Mutations in a minibinder against a helix-turn-helix transcriptional regulator

The target was a helix-turn-helix transcriptional regulator from Actinomycetes.

Target sequence: MSQPSKYLSEMQSINPLGEFIRARRGATSPTQVGLPDGGPRRIPGLRRHEVAMLAGVSEGYYARLEQGREKNPSDQVLNALIRVFGLDAEAAEHLHTLARPRVRAADGGPTPRGDRPAAHLVHLISSWNTPALVLGPRFDILAANDAAKVLLGVMGTETSLPRFVFLNPVARRFYRDWEQIARTYVAGLRAAASLHTGDETLYRLVAQLSASDADFDRLWAKYDVPARAHQTNRLLHPGVGELTLIHQTFAVHGSPGHQLGTYQAAPGSPSEAALRRLLGGAGRRGSADEGRPVLVGEPGPVTA

Starting binder sequence: MLTPEQKREFLRALDALEARAEELEGRGDEEERQAVLAFISLLEEIIDDLSEESVRHILEKIRRYVERGEPLDGIVL

Structure prediction before any mutation:
């Protein structure tokens, strides 16, 4: 017979549905839901018994739901919580996603096959002048085209965007809106955790970040899912100074868990000219790479 | 690879996005305007590398955005 490992126990302590509804309970004030604002109250959010009353469930049931001890809540319960917390359409869809049963790895081990780039994606982005990345489910860079390697050279050998953002002090200077970038990665990791139940590598990453960085720990606990992904990256780039880039990510047909990420300057902006200078974009293929400033090595060996 | 029909449809979609960008300028929605212009520029660079399935998906997303005001997100390449 096998004993539960500390490892398996740590995986089971991540409870995305319960963590989400607890965070929303803390963020929902009594006046938002028509409760009196006059009583003594040490916290700004609702108490568990208040949510249970408003949602029409027992306090015990609600407590078990927050603890992850209640599986497969009914649509009626979910809809009640949507109403109680005043969730917008995006947050409501997220709640439903978190409540769906998850497919786990068959033996509770690492999740399958999200850690190699599909060869066709590597080939696809290699011809683009636009900086582009292939990202895995945990936002590790699985492949980068030449333009992206130049843009993200400050990452050195690091291939995990969350580790770069939270653990490398360069990132806090590189991203002028660091907290918004940080929230984006926390939201993405929360979404990945809900989709890939049992992903041991993901839970180790989260544990590492939480233990190493107070801002990550705080943002993770807060479970603040923005209504809209923040796409504007204002950078202070060592090679060219200020860059404002639009960062977009796309799912990929036939490659679940992979994303393509792109970075573009607004046409006609000073950042367009700056990005062109950084990439050696005087219109000359290849020559800029030979004489380019060294911006620290590649983002990492994400290309096979 | 786009058929000639798909290419004409794509060019019409880009025209619709450009018209939307002009509306956004008039309203002072500069952040959204810049994102739309960046998306147009990206599509012009990459559309010939995309599968027919991806192109159909993108065109429908653009149509919903322009005609219904649905967010231009959730795009699959």
């Amino acid at each position: 017979m096998s004993q539960p490992s500390k490892y398996l126990s740590e995986m089971q302590s991540i409870n995305p549905l319960g963590e989400f509804i607890r965070a929303r309970r803390g963020a929902t004030s009594p006046t938002q839901v028509g409760l009196p604002d006059g009583g003594p109250r040490r916290i700004p959010g609702l108490r568990r018994h208040e949510v249970a009353m408003l949602a029409g469930v027992s306090e015990g049931y609600y407590a078990r739901l927050e603890q992850g001890r209640e599986k497969n809540p009914s649509d009626q319960v979910l809809n009640a919580l949507i109403r109680v917390f005043g969730l917008d359409a995006e947050a409501a869809e997220h709640l439903h996603t978190l409540a769906r049963p998850r497919v786990r790895a068959a033996d509770g081990g690492p999740t399958p096959r999200g850690d190699r780039p599909a060869a066709h994606l590597v080939h696809l982005i290699s011809s683009w002048n636009t900086p582009a990345l292939v990202l895995g489910p945990r936002f590790d860079i699985l492949a980068a085209n030449d333009a992206a390697k130049v843009l993200l050279g400050v990452m050195g050998t690091e291939t995990s965007l969350p580790r770069f953002v939270f653990l490398n002090p360069v990132a806090r200077r590189f991203y002028r809106d660091w907290e918004q970038i940080a929230r984006t990665y926390v939201a993405g990791l929360r979404a990945a955790a809900s989709l890939h139940t049992g992903d041991e590598t993901l839970y180790r990453l989260v544990a590492q970040l939480s233990a190493s960085d107070a801002d990550f720990d705080r943002l993770w606990a807060k479970y603040d899912v923005p209504a809209r992904a923040h796409q504007t990256n204002r950078l202070l780039h060592p090679g060219v100074g200020e860059l404002t880039l639009i960062h977009q990510t796309f799912a990929v047909h036939g490659s679940p868990g992979h994303q393509l990420g792109t970075y573009q300057a607004a046409p006609g902006s000073p950042s367009e000219a700056a990005l062109r200078r950084l990439l050696g974009g005087a219109g000359r293929r290849g020559s800029a790479d030979e004489g380019r400033p060294v911006l620290v090595g590649e983002p990492g060996p994400v290309t096979a | 690879m786009l058929t000639p029909e798909q290419k004409r449809e794509f060019l019409r979609a880009l025209d619709a996005l450009e018209a939307r960008a002009e509306e956004l300028e008039g309203r002072g929605d500069e952040e959204e305007r810049q994102a739309v212009l960046a998306f147009i520029s990206l599509l012009e660079e990459i559309i010939d590398d995309l599968s027919e399935e991806s192109v159909r998906h993108i065109l429908e997303k653009i149509r919903r955005y322009v005609e219904r005001g649905e967010p231009l997100d959730g795009i699959v390449l």

All structures and outcomes described here were computed predictions, and none was confirmed by experiment.

The first design combined the binder mutations I46→A and E53→W, which lowered predicted affinity relative to the starting sequence. Alanine at 46, in helix 2, still lay against the target's W128, and tryptophan at 53, in helix 3, still met the target's H253. The binder's L42 shifted its contact from target Q264 to W128. Alanine may have covered the indole less well than isoleucine, but neither mutation was tested alone. The starting sequence remained the parent.

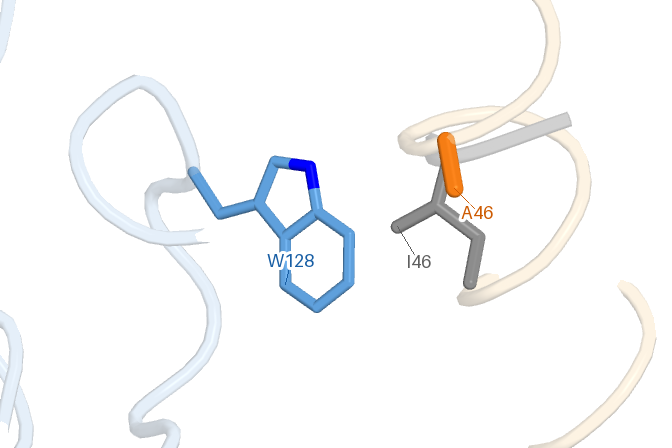
I46→A beside target W128, with the old side chain in gray, the new one in orange and the target in blue. These views use one predicted model apiece and draw its polar contacts as dashes; some don't hold up in repeat predictions, and the text doesn't count them.

For the E44→R design, predicted affinity rose relative to the parent. Neither glutamate nor arginine at this helix 2 position made a persistent contact with the target. Elsewhere, binder L42 and E45 stopped resting against target Q264 and W128, respectively, so the contacts did not explain the gain. E44→R was carried forward.

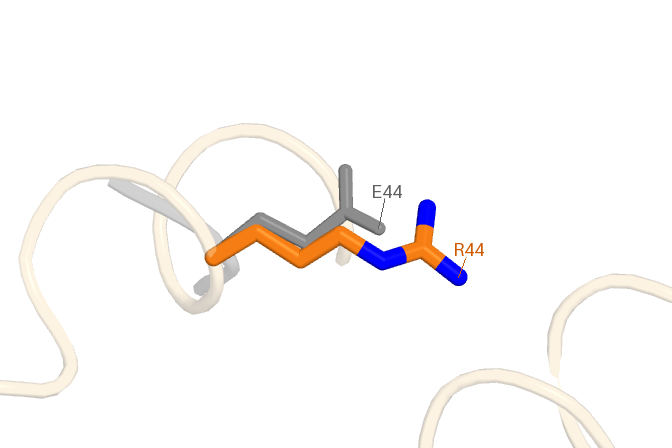
E44→R on the binder, with no target residue near enough to be drawn.

E32→N and S41→L, both in helix 2, left an about equally good binder in the prediction. N32 formed a hydrogen bond to the target's H230, where glutamate had no regular partner. L41 settled against the target's P267, whereas serine had only grazed that proline and Q264. Meanwhile, binder Q34 lost its contact with target A266. The new interactions brought no net benefit, and the parent was kept.

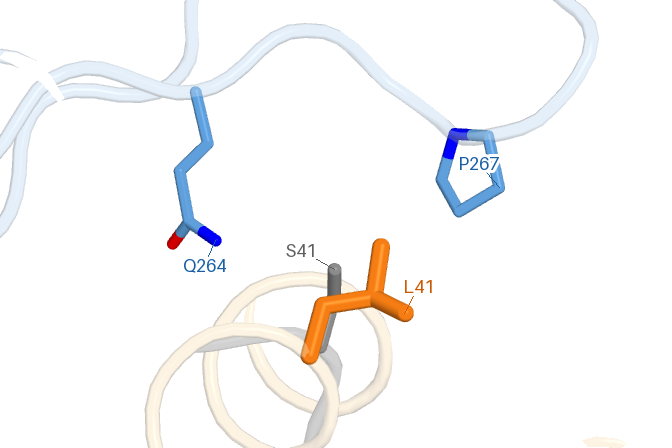
S41→L with target Q264 and P267.

At the binder's C terminus, L77→I kept predicted binding steady. Isoleucine preserved the contact with target F250 and the main-chain hydrogen bonds to A251 and H253, and it also reached L260. Binder Q34 and L37 came away from target A266 and P267. Since the tail was held partly through its backbone, it plausibly had room to exchange one aliphatic side chain for another. The mutation was not retained.

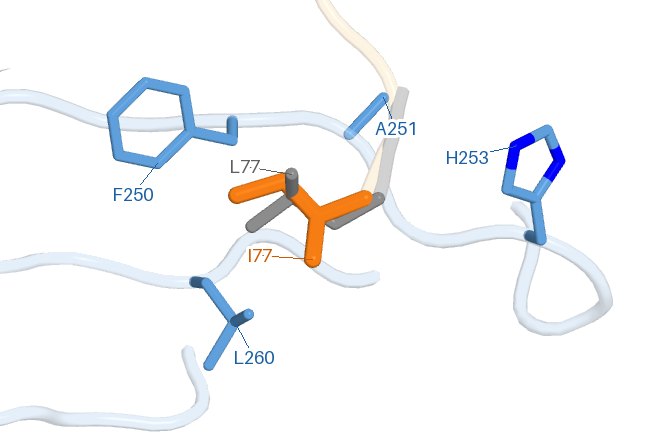
L77→I with target F250, A251, H253 and L260, the old binder superimposed on the new pose.

Modelling S41→D suggested unchanged binding to the target. Like serine, aspartate only brushed the target's Q264 and P267. Farther away, binder E32 gained a hydrogen bond to target H230, and binder L77 reached target L260. With serine, leucine and aspartate all tolerated in the designs that carried them, position 41 looked peripheral. The parent stayed the same.

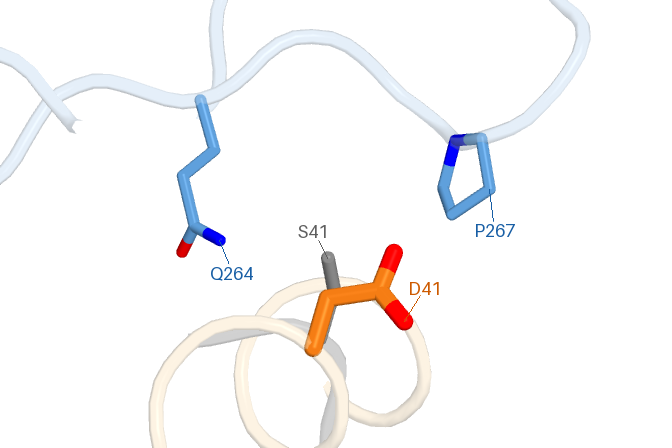
S41→D next to target Q264 and P267.

Compared with the parent, A35→Y kept computed affinity at baseline. Alanine in this part of helix 2 sat against the target's H230, and tyrosine extended the contact to Q248. There was evidently room for a ring over these polar strand residues, but filling it offered no clear advantage, and alanine was retained.

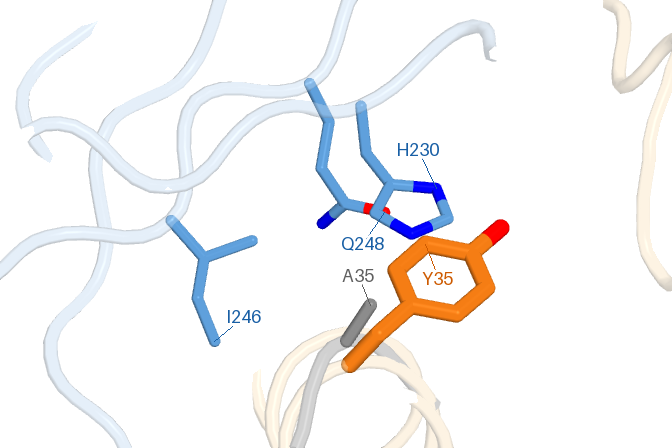
A35→Y with target H230, I246 and Q248.

For the design with A35→H and V76→T, predicted affinity stayed level. Histidine, like tyrosine, touched the target's H230 and Q248, and it added a hydrogen bond to Q248. That bond may have done little more than replace one to water. In the binder's tail, threonine lay along target A251, V252 and H253 just as the similarly shaped valine had. Neither mutation was carried forward.

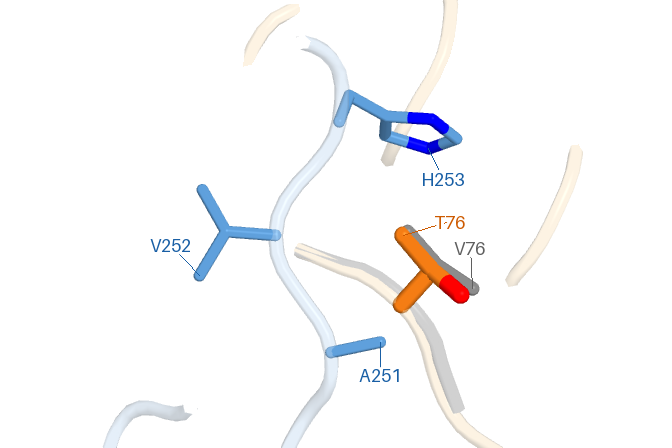
V76→T alongside target A251, V252 and H253.

A38→V and F39→L, neighbors in helix 2, made for a stronger predicted binder. In the parent, A38 rested on the target's Q264 and hydrogen-bonded to it through the binder backbone. Valine kept both interactions and also engaged target I246. Leucine at 39 took over the phenylalanine's contact with target F250, while binder L37 lost touch with target P267.

Valine probably filled the space beside the hydrophobic I246 better, and leucine may have fitted against F250 more easily than a rigid ring, although their contributions could not be separated. This design, which also carried R44, became the parent.

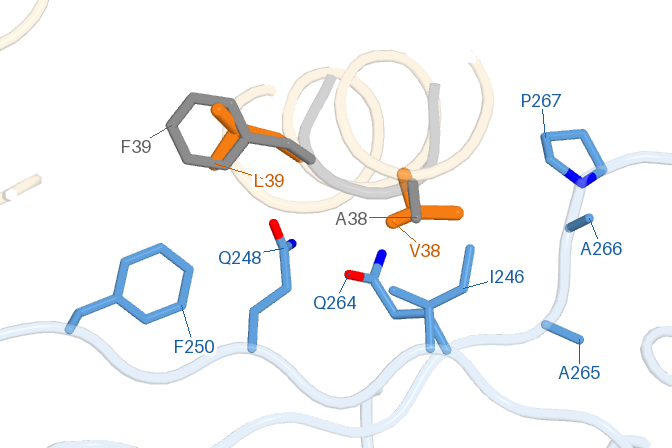
A38→V and F39→L among target residues including I246, Q248, F250 and Q264.

On this background, E45→K lowered predicted binding. From helix 2, the glutamate had nestled against a target loop, hydrogen-bonding to the backbone of N129 and T130 and to the T130 side chain. Lysine lost all of this and merely skimmed target T130 and Q264. A carboxylate can accept hydrogen bonds from backbone amides and an ammonium group cannot, which probably accounted for the loss. A salt bridge to target R228 also passed from binder E31 to E32. Glutamate was kept.

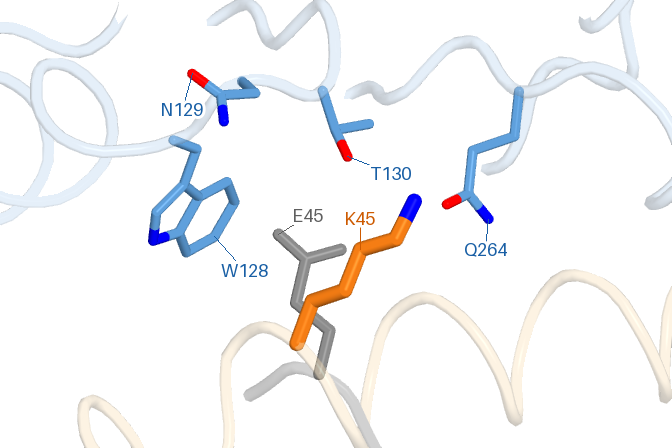
E45→K with target W128, N129, T130 and Q264.

The calculation for A35→I with I46→H suggested poorer binding. I35 added target I246 to the existing H230 contact, H46 stayed against target W128 and hydrogen-bonded to it, and binder L42 gained contacts with target W128 and Q264. However, binder D29 lost its salt bridge to target R228, and binder E31 and E45 lost their bonds to the target backbone at T232 and N129. Those polar losses, or the cost of partly burying a histidine, may have outweighed the added contacts. Both mutations were dropped.

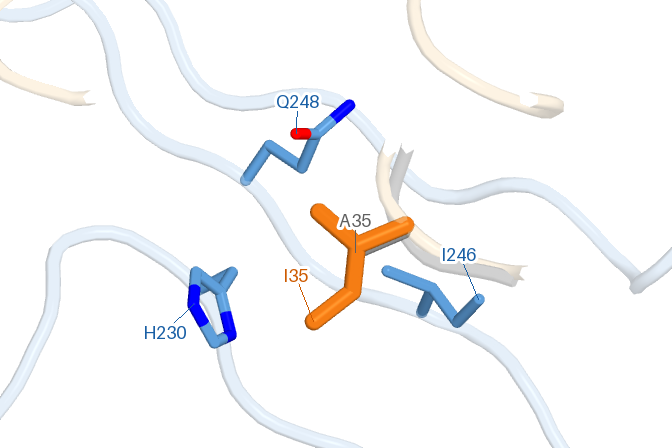
A35→I near target H230, I246 and Q248.

With the parent as the baseline, V38→L and E45→S reduced computed affinity. Leucine preserved valine's interactions with target I246 and Q264 and also reached A265. Binder E31 came against target H230, and the backbone of binder A35 bonded to target Q248. Serine at 45, though, had no lasting hold on the target, presumably being too short to reach N129 and T130. Given the lysine result, losing the glutamate was the likelier cause, although L38 could not be cleared. The parent was unchanged.

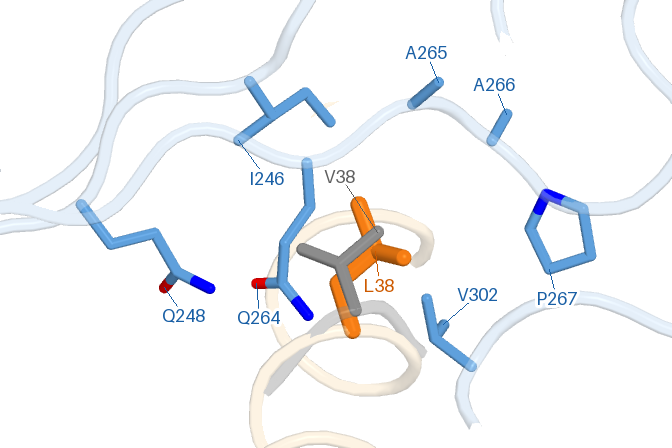
V38→L among target residues including I246, Q248, Q264 and A265.

For the design pairing L39→Y with I46→W, predicted affinity fell sharply. In the parent, L39 and I46 had rested on the target's F250 and W128. The mutant could not be placed reliably on the target, so there were no new contacts to interpret. Larger rings at both positions may have kept helix 2 from seating, though phenylalanine had been accommodated at 39 earlier, and either mutation could have been responsible. Neither was kept.

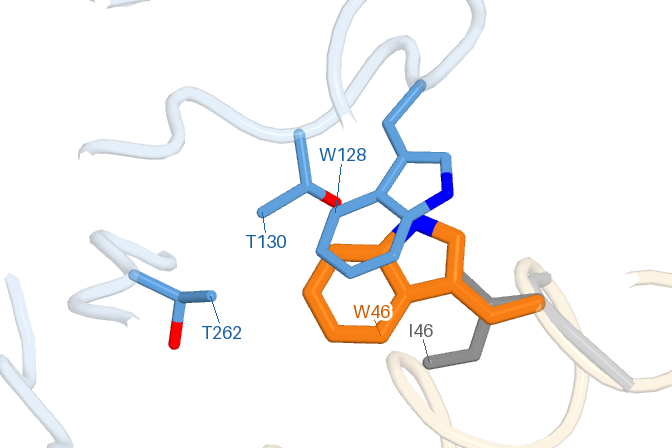
I46→W with target W128, T130 and T262, the mutant superimposed on the parent's pose.

Q34→R and E53→L gave a binder predicted to be about as good as the parent. In helix 2, Q34 had made only glancing contact with target I246, A266 and P267, whereas arginine leaned on A266. Leucine at 53 stayed against target H253 but gave up the glutamate's hydrogen bond to it. Either both changes mattered little or they offset each other, and the parent was retained.

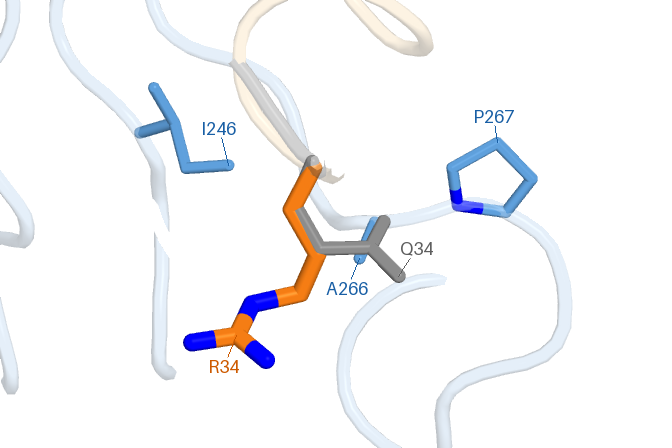
Q34→R beside target I246, A266 and P267.

E31→Q together with E53→D held modelled binding steady. Glutamine at 31, early in helix 2, kept a hydrogen bond to target T232 but lost the bond to its backbone and the salt bridge to R228. The shorter aspartate at 53 no longer engaged target H253. These interactions therefore seemed dispensable, perhaps because water competed well for the same groups. The mutations were not carried forward.

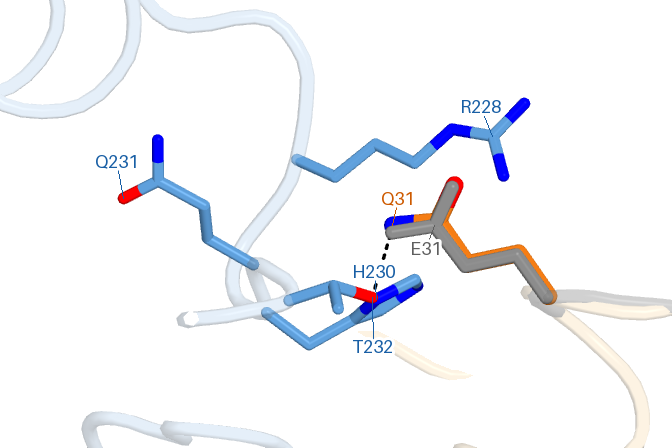
E31→Q with target R228, H230, Q231 and T232.

The prediction for L42→N with I75→L pointed to much poorer binding. From helix 2, L42 had fitted among the target's T130, F250 and T262, and asparagine replaced that packing with a hydrogen bond to T262. In the tail, L75 reproduced isoleucine's contact with target F250 and its main-chain bond to A251. Binder A35 and L39 gained interactions with target Q248, but binder D29 and E31 lost their salt bridges to target R228, and E31 also lost its bond to the T232 backbone. Putting an amide where a hydrophobic side chain had been lodged was the most plausible cause, though it was not tested alone. The parent was kept.

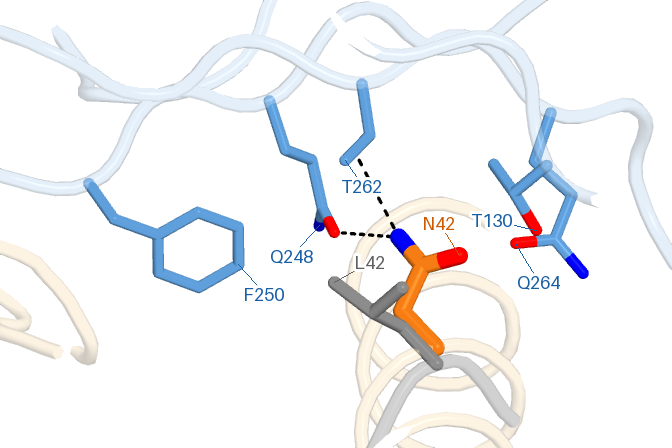
L42→N surrounded by target T130, Q248, F250, T262 and Q264.

The best design overall carried A38→V, F39→L and E44→R. It was predicted to bind far better than the starting sequence, and its interface was modelled with confidence.

Final binder sequence: MLTPEQKREFLRALDALEARAEELEGRGDEEERQAVLVLISLLREIIDDLSEESVRHILEKIRRYVERGEPLDGIVL

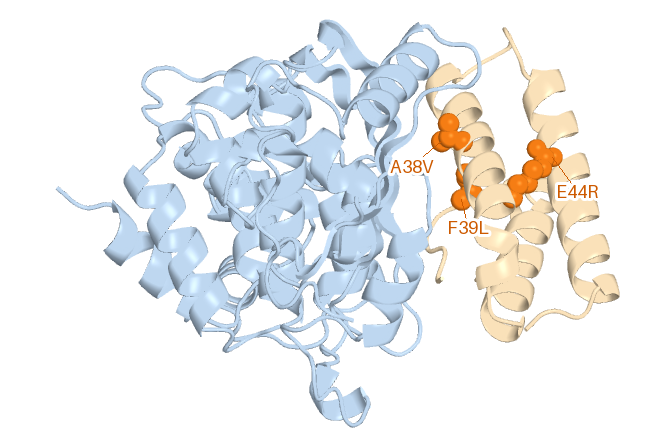
The final complex, with the target in pale blue, the binder in pale orange and the side chains that differ from the start as orange spheres.

Taken together, the predictions favored a binder whose helix 2 laid medium-sized aliphatic side chains across the target's strands and the neighboring loop. Binder V38 met target I246 and Q264, L39 met F250, L42 sat among T130, F250 and T262, and I46 covered W128. They also favored glutamate at binder position 45, with the reach and chemistry to bond to the target's N129 and T130. Binder D49, against target L124 and W128, was never varied. The binder's tail, residues 75 to 77, bonded backbone to backbone with target A251 and H253 and tolerated similarly sized replacements at 76 and 77. Arginine was preferred to glutamate at binder position 44, for no reason visible in the contacts.

Binder positions 31, 32, 34, 35, 41 and 53 each accepted a substitution without a clear change in predicted binding, and added contacts there brought no gain. The changes to avoid, judging mostly from paired mutations, were replacing E45, making 42 polar, putting alanine or histidine at 46, and placing large aromatics at 39 and 46 together.